# Fitting an antibody to a bacterial NIPSNAP protein

How do you grip a surface where positive charges lie among aromatic rings, prolines and exposed backbone? This site on a bacterial NIPSNAP family protein poses that problem for an antibody Fv. The structures and changes in binding described here all come from computation, and none has been measured.

Target: MTHLLRKTLLGCGILSLILSFQTSQANAEEKATRFFEIRTYTTHPGKLDALHARFRDHTNRIFKKHGMQLVGYWTPTDEALKNNTLVYILAYKDQAARKKAWDAFRNDPDWKKAFQASREDGPIVKKVDSKFLTPTDYSPIK

Starting design: VH: QVQLVQSGAEVKKPGASVKVSCKASGYTFTSYAINWVRQAPGQGLEWMGEISPDDGDTYYDEKFQGRVTMTRDTSISTAYMELSRLRSDDTAVYYCARDDDSLLRTAYYWGQGTTVTVSS VL: DIQMTQSPSFLSASVGDRVTITCRASQSVSNYLAWYQQKPEKAPKRLIYKASSLDSGVPSRFSGSGSGTEFTLTISSLQPEDFATYYCQQYGKFPYTFGQGTKLEIK

Co-folded model of the target and the binder:
């Protein structure tokens, strides 16, 4: 290589390292997409606080124990829904992992104990909706 | 077009058991609780218990605790109520029922009823 | 358990009459009270939920009122198809409980 080419290679080397680092940073931030589930619980009258307590004190820990990834928890703002509704999203590697995680969760003695204790004054949840979701290519959560 | 279709009438002797089925259609079976209600001849309605939408766990009125078992088979969208150690005062029409889609907490969709007669 | 007591247990009335049925709870159930109509050999049909909200398709001659421990079902102008047994049900606290029923017959 000529003297001019060495200067270009040094400049290209630094720029290439910066571009390589930026490309590696972009590739490291790019993740395989996950399998998502949005769940909506409707409670019996007066049971939303008990549901929140069960999630806060027991359910979320046991979800994580079995590989469920906690994405978020929301209450609707609509007056008809805000006092009886919980919406939450979980993520999994894939649908098979979801099945395995839920089977393990439902059979966990810690969960069975917490669930039984939470129902001392009757059932909490009267309705469950579940939808499976795949992220779009523009989603910031994948 | 929610439908709940129950099994046919049964005649039993005291001390026997009965298992009534309730086949659901027109909705996602596991998303809703199923209630069981009975009505003795010439008498009012009596709530017996429910199967929850969570894990299909159960809650029974204390009057039936130890004698009633409510189960479901989600692969065929069917709920069951089994009552053991039958007595003559268990003679009744047995209904399965589901709440509506709204915030309402009470039964809106009813099965046609299953007559259970307990006689010696 | 919350006991629900209906009155009257039996009512004889004519087409066109205004009828009133009351339901009393042994404890407050807030407004978690439903009214059912039942005809012979038929499943109950819900008429009213949340004490005063009329179900879709139920004639406007039916109305409900009350809260806490005392509730009323009113039929403003009785029609031939309204002769049935009426039940209240509380759903504010488990176990859910029904009133003993009010049988409404043609005079």
């Amino acid at each position: 290589m000529t003297h001019l080419l060495r200067k270009t290679l040094l400049g290209c080397g630094i720029l290439s390292l910066i571009l390589s680092f930026q490309t590696s940073q972009a590739n490291a931030e790019e993740k395989a997409t996950r399998f998502f589930e949005i769940r909506t619980y409707t409670t019996h009258p007066g049971k939303l606080d008990a549901l929140h307590a069960r999630f806060r004190d027991h359910t979320n820990r046991i979800f994580k124990k079995h590989g469920m990834q906690l994405v978020g928890y929301w209450t609707p703002t609509d007056e008809a829904l805000k006092n009886n509704t919980l919406v939450y999203i979980l993520a999994y590697k894939d649908q098979a992992a979801r099945k395995k995680a839920w089977d393990a969760f439902r059979n966990d003695p810690d969960w069975k104990k917490a669930f039984q204790a939470s129902r001392e004054d009757g059932p909490i949840v009267k309705k469950v909706d579940s939808k499976f979701l795949t992220p779009t290519d523009y989603s910031p959560i994948k | 077009q929610v439908q709940l279709v129950q099994s046919g009438a049964e005649v039993k002797k005291p001390g026997a058991s009965v298992k009534v089925s309730c086949k659901a259609s027109g909705y996602t079976f596991t998303s809703y609780a199923i209630n069981w209600v009975r009505q003795a001849p010439g008498q009012g309605l009596e709530w017996m218990g429910e199967i929850s939408p969570d894990d299909g766990d159960t809650y029974y009125d204390e009057k039936f605790q130890g004698r009633v078992t409510m189960t479901r088979d989600t692969s065929i969208s069917t709920a069951y109520m089994e009552l053991s150690r039958l007595r003559s005062d268990d003679t009744a029409v047995y209904y399965c029922a589901r709440d509506d889609d709204s915030l309402l907490r009470t039964a809106y969709y009813w099965g046609q009823g299953t007559t259970v007669t307990v006689s010696s | 358990d919350i006991q629900m007591t209906q009155s009257p247990s039996f009512l004889s009335a004519s087409v066109g009459d205004r009828v009133t049925i009351t339901c009393r709870a042994s404890q407050s159930v807030s407004n978690y009270l439903a009214w059912y109509q039942q005809k012979p050999e038929k499943a109950p049909k819900r008429l009213i939920y949340k004490a005063s909200s009329l179900d879709s398709g139920v004639p406007s001659r039916f109305s409900g009122s009350g809260s806490g421990t005392e509730f009323t079902l009113t039929i403003s102008s009785l029609q031939p198809e309204d002769f049935a047994t009426y039940y209240c049900q509380q759903y504010g606290k488990f176990p859910y409980t029904f009133g003993q029923g009010t049988k409404l017959e043609i005079k």

Antibody residues are labelled VH or VL and numbered sequentially along each chain. Each trial is compared with the parent sequence, meaning the best design so far.

## The VH loops against the helices and strands

VH Asp55 forms a salt bridge with target Arg106. What happens when Asp55Phe exchanges the charge for a ring?

Result: The predicted effect is positive, and the mutation is kept. Phe55 lies against target Trp102, Arg106, Trp111 and Phe115. Covering this largely aromatic patch is probably worth more than the salt bridge.

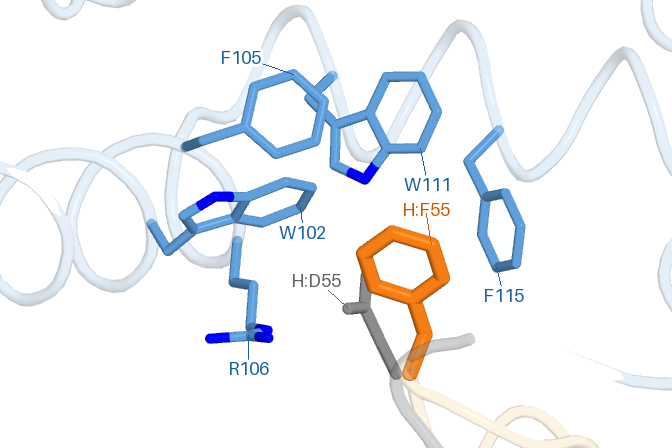
VH Asp55Phe, with the old side chain gray, the new one orange, and target Trp102, Phe105, Arg106, Trp111 and Phe115 blue. The close-ups each come from a single predicted structure, whose polar contacts are dashed; the text goes by what most predictions agree on, which may be fewer bonds.

VH Ala33 only grazes target Lys126. How does the much larger side chain of Ala33Tyr fare?

Result: A large predicted loss, so alanine stays. The complex cannot be modelled reliably, leaving no contacts to interpret. In the starting design, the backbones of Ala33 and target Lys126 share a hydrogen bond, so there may be little room for a ring.

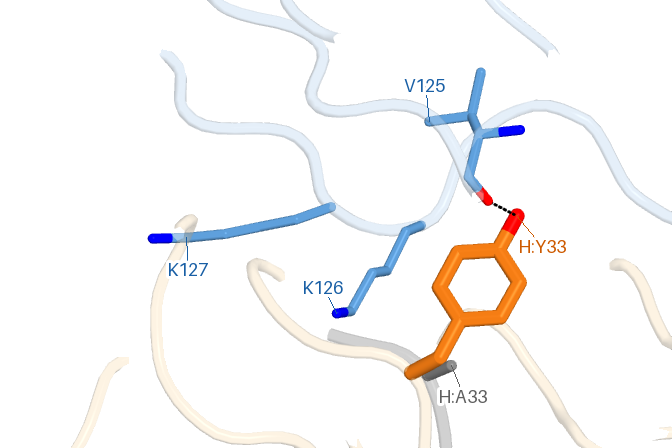
VH Ala33Tyr with target Val125, Lys126 and Lys127.

The backbone of VH Arg105 hydrogen-bonds to target Lys126. What should we expect from Arg105Ser?

Result: A predicted gain, and serine joins the parent sequence. The backbone bond persists, which suggests that the benefit comes from removing a long, positive side chain near the target's lysines.

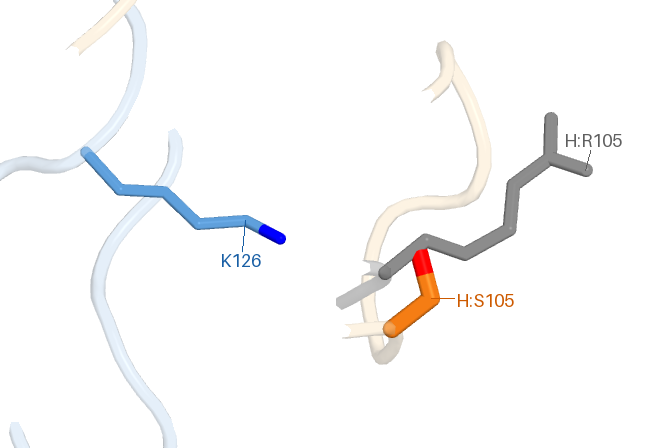
VH Arg105Ser with target Lys126.

VH Phe55 now touches target Trp102, Phe105, Arg106, Trp111 and Phe115. What does Phe55Thr do?

Result: The predicted effect is strongly negative, and phenylalanine remains. Threonine merely brushes target Phe115. VH Asp54 gains a salt bridge with target Arg106, but this apparently cannot replace the ring's packing.

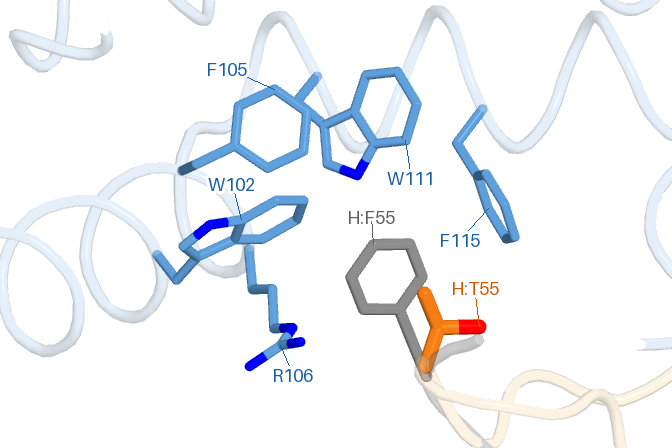
VH Phe55Thr with target Trp102, Phe105, Arg106, Trp111 and Phe115.

Return to VH Ser105 and its backbone bond to target Lys126. Does Ser105Asn make a difference?

Result: Predicted binding is about the same, so serine stays. Asparagine makes no lasting target contact, and VH Leu104 loses touch with target Asn84. The backbone bond thus seems dispensable, with either small neutral residue serving.

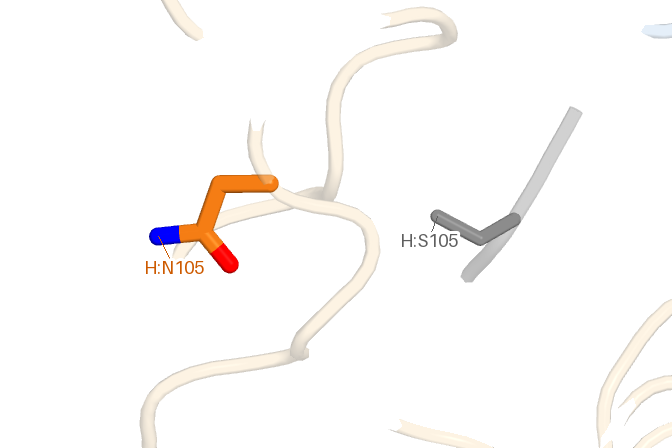
VH Ser105Asn, with the old binder laid onto the new pose.

## Around target His44 and the neighbouring strand

VL Tyr96, in CDR-L3, hydrogen-bonds to target His44. Which way does Tyr96Trp move the prediction?

Result: The predicted effect is positive, and tryptophan is carried forward. Yet it scarcely reaches target His44, and VH Phe55 loses contact with target Phe115. The contacts do not explain this gain.

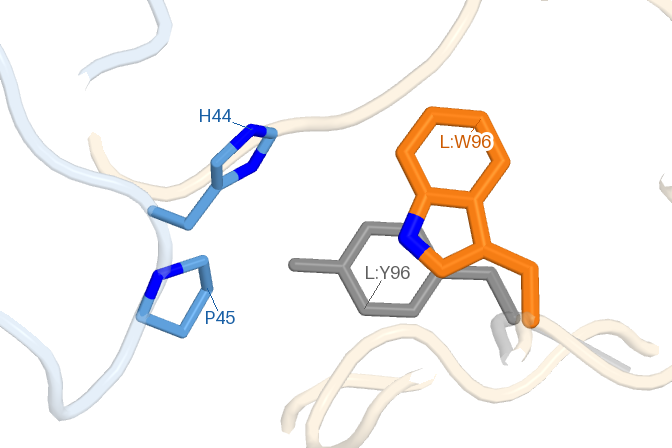
VL Tyr96Trp with target His44 and Pro45.

VH Ser31 hydrogen-bonds to the backbone of target Val128, VH Ser52 bonds to target Arg119, and VH Asp54 pairs with target Arg39. What comes of rearranging the charges with Ser31Asp/Ser52Asp/Asp54Thr?

Result: The predicted loss is large, and none is kept. Asp52 makes a salt bridge with target Arg119, but Asp31 sits near the like charge of target Asp129, and Thr54 gives up the bridge to target Arg39. Two polar links to target Lys127 also disappear. Repulsion and lost pairings may both contribute, but no single mutation can be blamed.

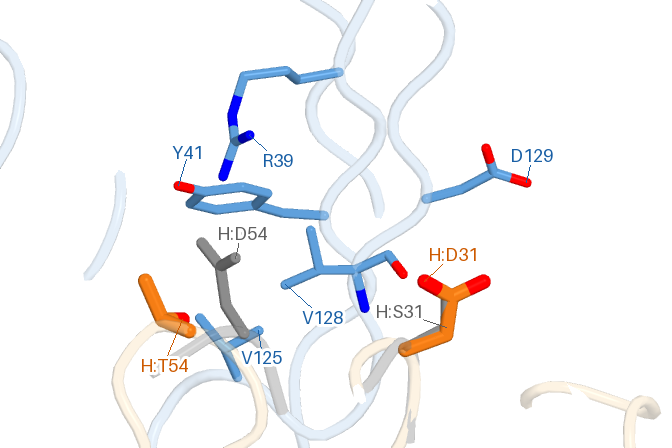
VH Ser31Asp/Asp54Thr with target Arg39, Tyr41, Val125, Val128 and Asp129.

VH Ala33 shares a backbone hydrogen bond with target Lys126, VH Glu50 meets target His44 and Pro123, and VH Leu103 rests on target Ala80 and Leu81. What if all three become aromatic, as Ala33Tyr/Glu50His/Leu103Phe?

Result: The predicted effect is strongly negative, and the parent sequence stands. No dependable binding arrangement emerges. Ala33Tyr did the same alone and may be sufficient here, so we learn little about the other two.

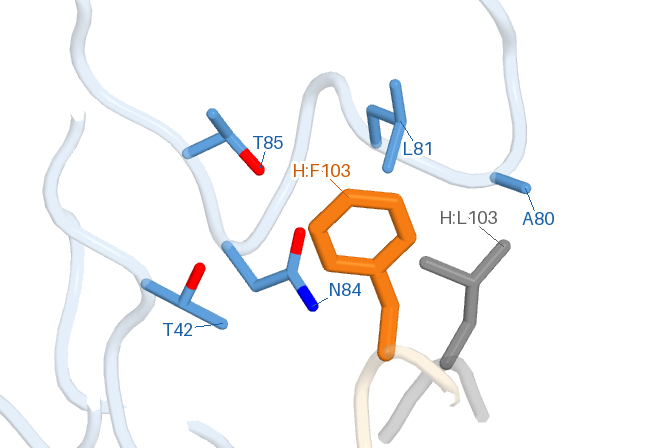
VH Leu103Phe, laid onto the earlier design's pose, with target Thr42, Ala80, Leu81, Asn84 and Thr85.

Take VH Glu50 by itself, hydrogen-bonded to target His44 and lying against target Pro123. How does Glu50Phe compare?

Result: It brings a large predicted loss, and glutamate stays. The ring touches both target residues but cannot make the hydrogen bond. Bonds from VH Ala33 to target Lys126 and from VH Ser52 to target Arg119 also vanish, although VH Asp57 gains a salt bridge with that arginine. The added bulk may shift neighbouring residues out of position.

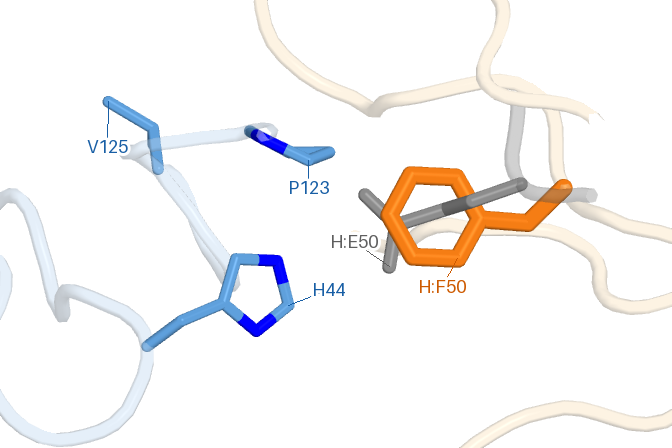
VH Glu50Phe with target His44, Pro123 and Val125.

## The VH loops and the basic side chains

VH Asp54 pairs with target Arg39, VH Leu103 touches target Ala80 and Leu81, and VH Leu104 touches target Asn84. What follows from Asp54Glu/Leu103Pro/Leu104Asp?

Result: A predicted gain, and all three enter the parent sequence. Glu54 keeps the salt bridge and also reaches target Val128, Pro103 rests on target Ala80, and Asp104 hydrogen-bonds to target Asn84. Longer reach, a stiffer CDR-H3 and a polar partner for the asparagine could each help, but their contributions cannot be separated.

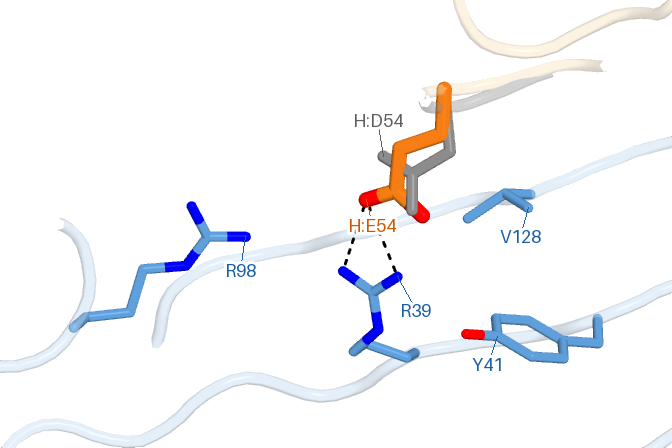
VH Asp54Glu with target Arg39, Tyr41, Arg98 and Val128.

VH Tyr32 lies along target Lys127 and hydrogen-bonds to it. What happens when Tyr32Glu offers that lysine an opposite charge?

Result: The predicted effect is negative, so tyrosine is retained. The salt bridge does form, but VH Ser31 loses a hydrogen bond to target Val128, and VH Glu54 switches from target Arg39 to target Arg54. The ring may seat CDR-H1 better than a flexible acid does.

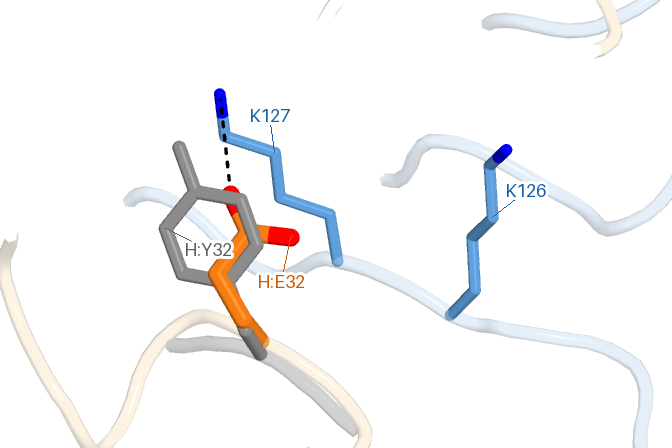
VH Tyr32Glu with target Lys126 and Lys127.

At this stage VH Phe55 leans on target Trp102 and Arg106. What about a smaller, more polar ring, Phe55His?

Result: The predicted effect is roughly neutral, and phenylalanine stays. Histidine keeps only the contact with target Arg106, which gains a salt bridge from VH Asp57. Set beside aspartate and threonine, this suggests that a flat ring is the useful feature.

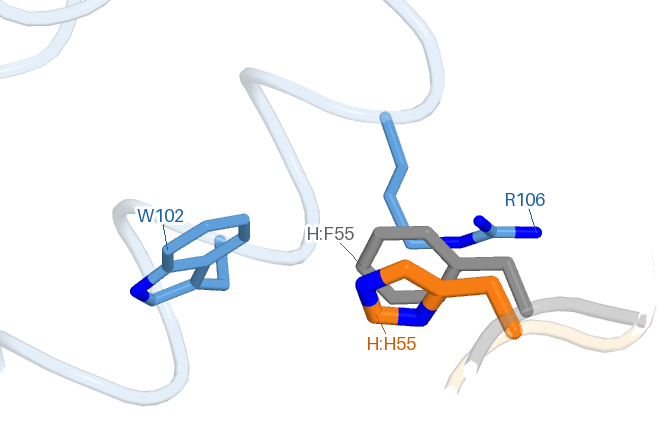
VH Phe55His with target Trp102 and Arg106.

## The VL loops

VL Tyr32 sits against target Pro45. How does the interface respond to Tyr32Leu?

Result: Little change is predicted, and tyrosine remains. Leucine covers the same proline, which VH Asp104 now touches too. Nonpolar surface seems sufficient here, with or without a ring.

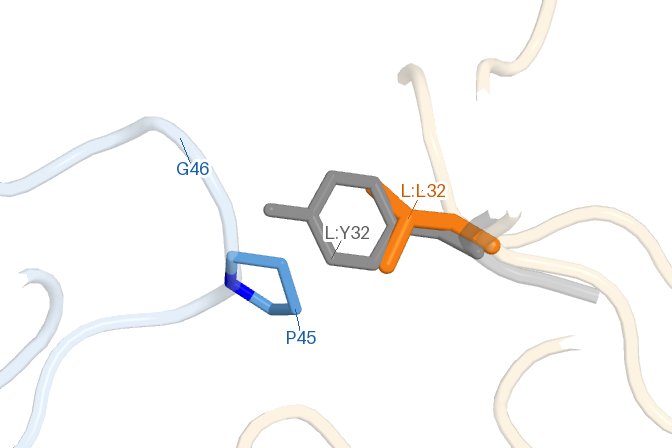
VL Tyr32Leu with target Pro45 and Gly46.

Next door, VL Asn31 has no persistent contact with the target. Does Asn31Ser matter?

Result: The prediction is essentially unchanged, and asparagine stays. Serine finds no partner either, as we might expect of a position outside the interface.

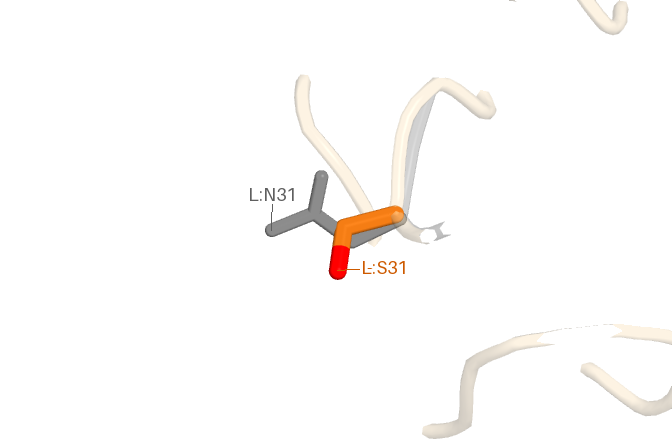
The site of VL Asn31Ser.

VL Trp96 makes only glancing contact with target His44. What is the effect of Trp96Pro?

Result: A predicted loss, so tryptophan is kept. Proline has no stable target contact, VH Tyr59 loses its bond to the backbone of target Glu120, and VH Glu54 trades target Arg39 for target Arg54. Perhaps the large ring supports the VH loops, an indirect role that could also account for its advantage over tyrosine.

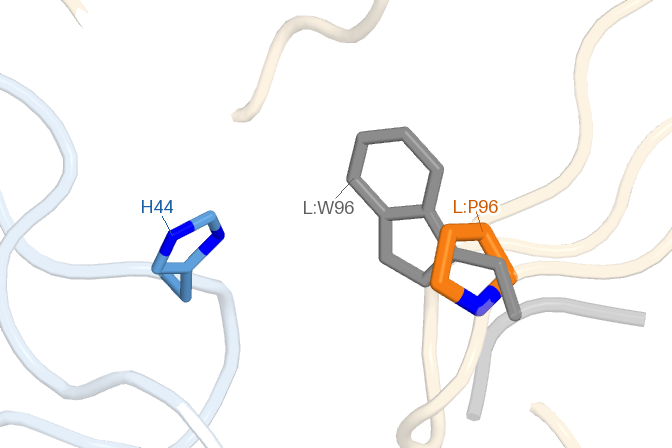
VL Trp96Pro with target His44.

## The whole interface

The best design combines VH Asp54Glu/Asp55Phe/Leu103Pro/Leu104Asp/Arg105Ser with VL Tyr96Trp. It shows a large predicted gain over the start, and its interface is modelled with confidence.

Final design: VH: QVQLVQSGAEVKKPGASVKVSCKASGYTFTSYAINWVRQAPGQGLEWMGEISPEFGDTYYDEKFQGRVTMTRDTSISTAYMELSRLRSDDTAVYYCARDDDSPDSTAYYWGQGTTVTVSS VL: DIQMTQSPSFLSASVGDRVTITCRASQSVSNYLAWYQQKPEKAPKRLIYKASSLDSGVPSRFSGSGSGTEFTLTISSLQPEDFATYYCQQYGKFPWTFGQGTKLEIK

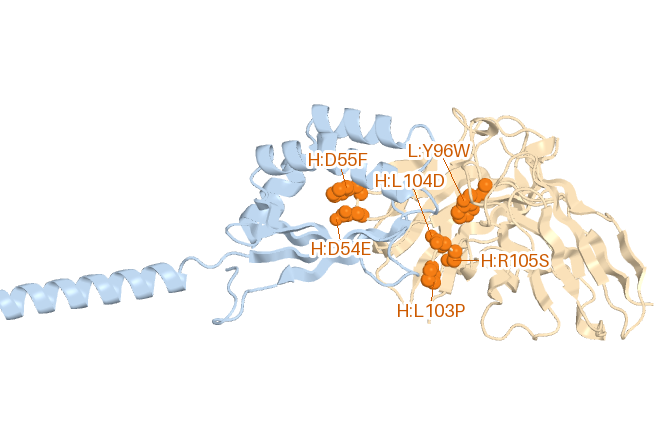
The final complex, with the target pale blue, the binder pale orange and side chains that differ from the start as orange spheres.

So what does this target want? The predictions favor a close fit to its strand from Lys126 to Val128, with backbone hydrogen bonds from VH Ser31 and a small VH Ala33. VH Tyr32 lies along target Lys127, while VH Asp99 and Asp101 pair with the two lysines.

Around that core, they favor a ring at VH 55 for the patch by target Trp102 and Arg106, glutamate at VH 50 for target His44, a small neutral residue at VH 105 and tryptophan at VL 96. VH Glu54, Pro103 and Asp104 are supported as a group, while VL 31 and 32 tolerate the alternatives tried.

The predictions disfavor bulky rings at VH 33 and 50, arginine at VH 105, loss of the ring at VH 32, VH 55 or VL 96, and possibly an acid beside target Asp129. Even on this basic surface, a new salt bridge is no assurance of better predicted binding when it costs packing or hydrogen bonds.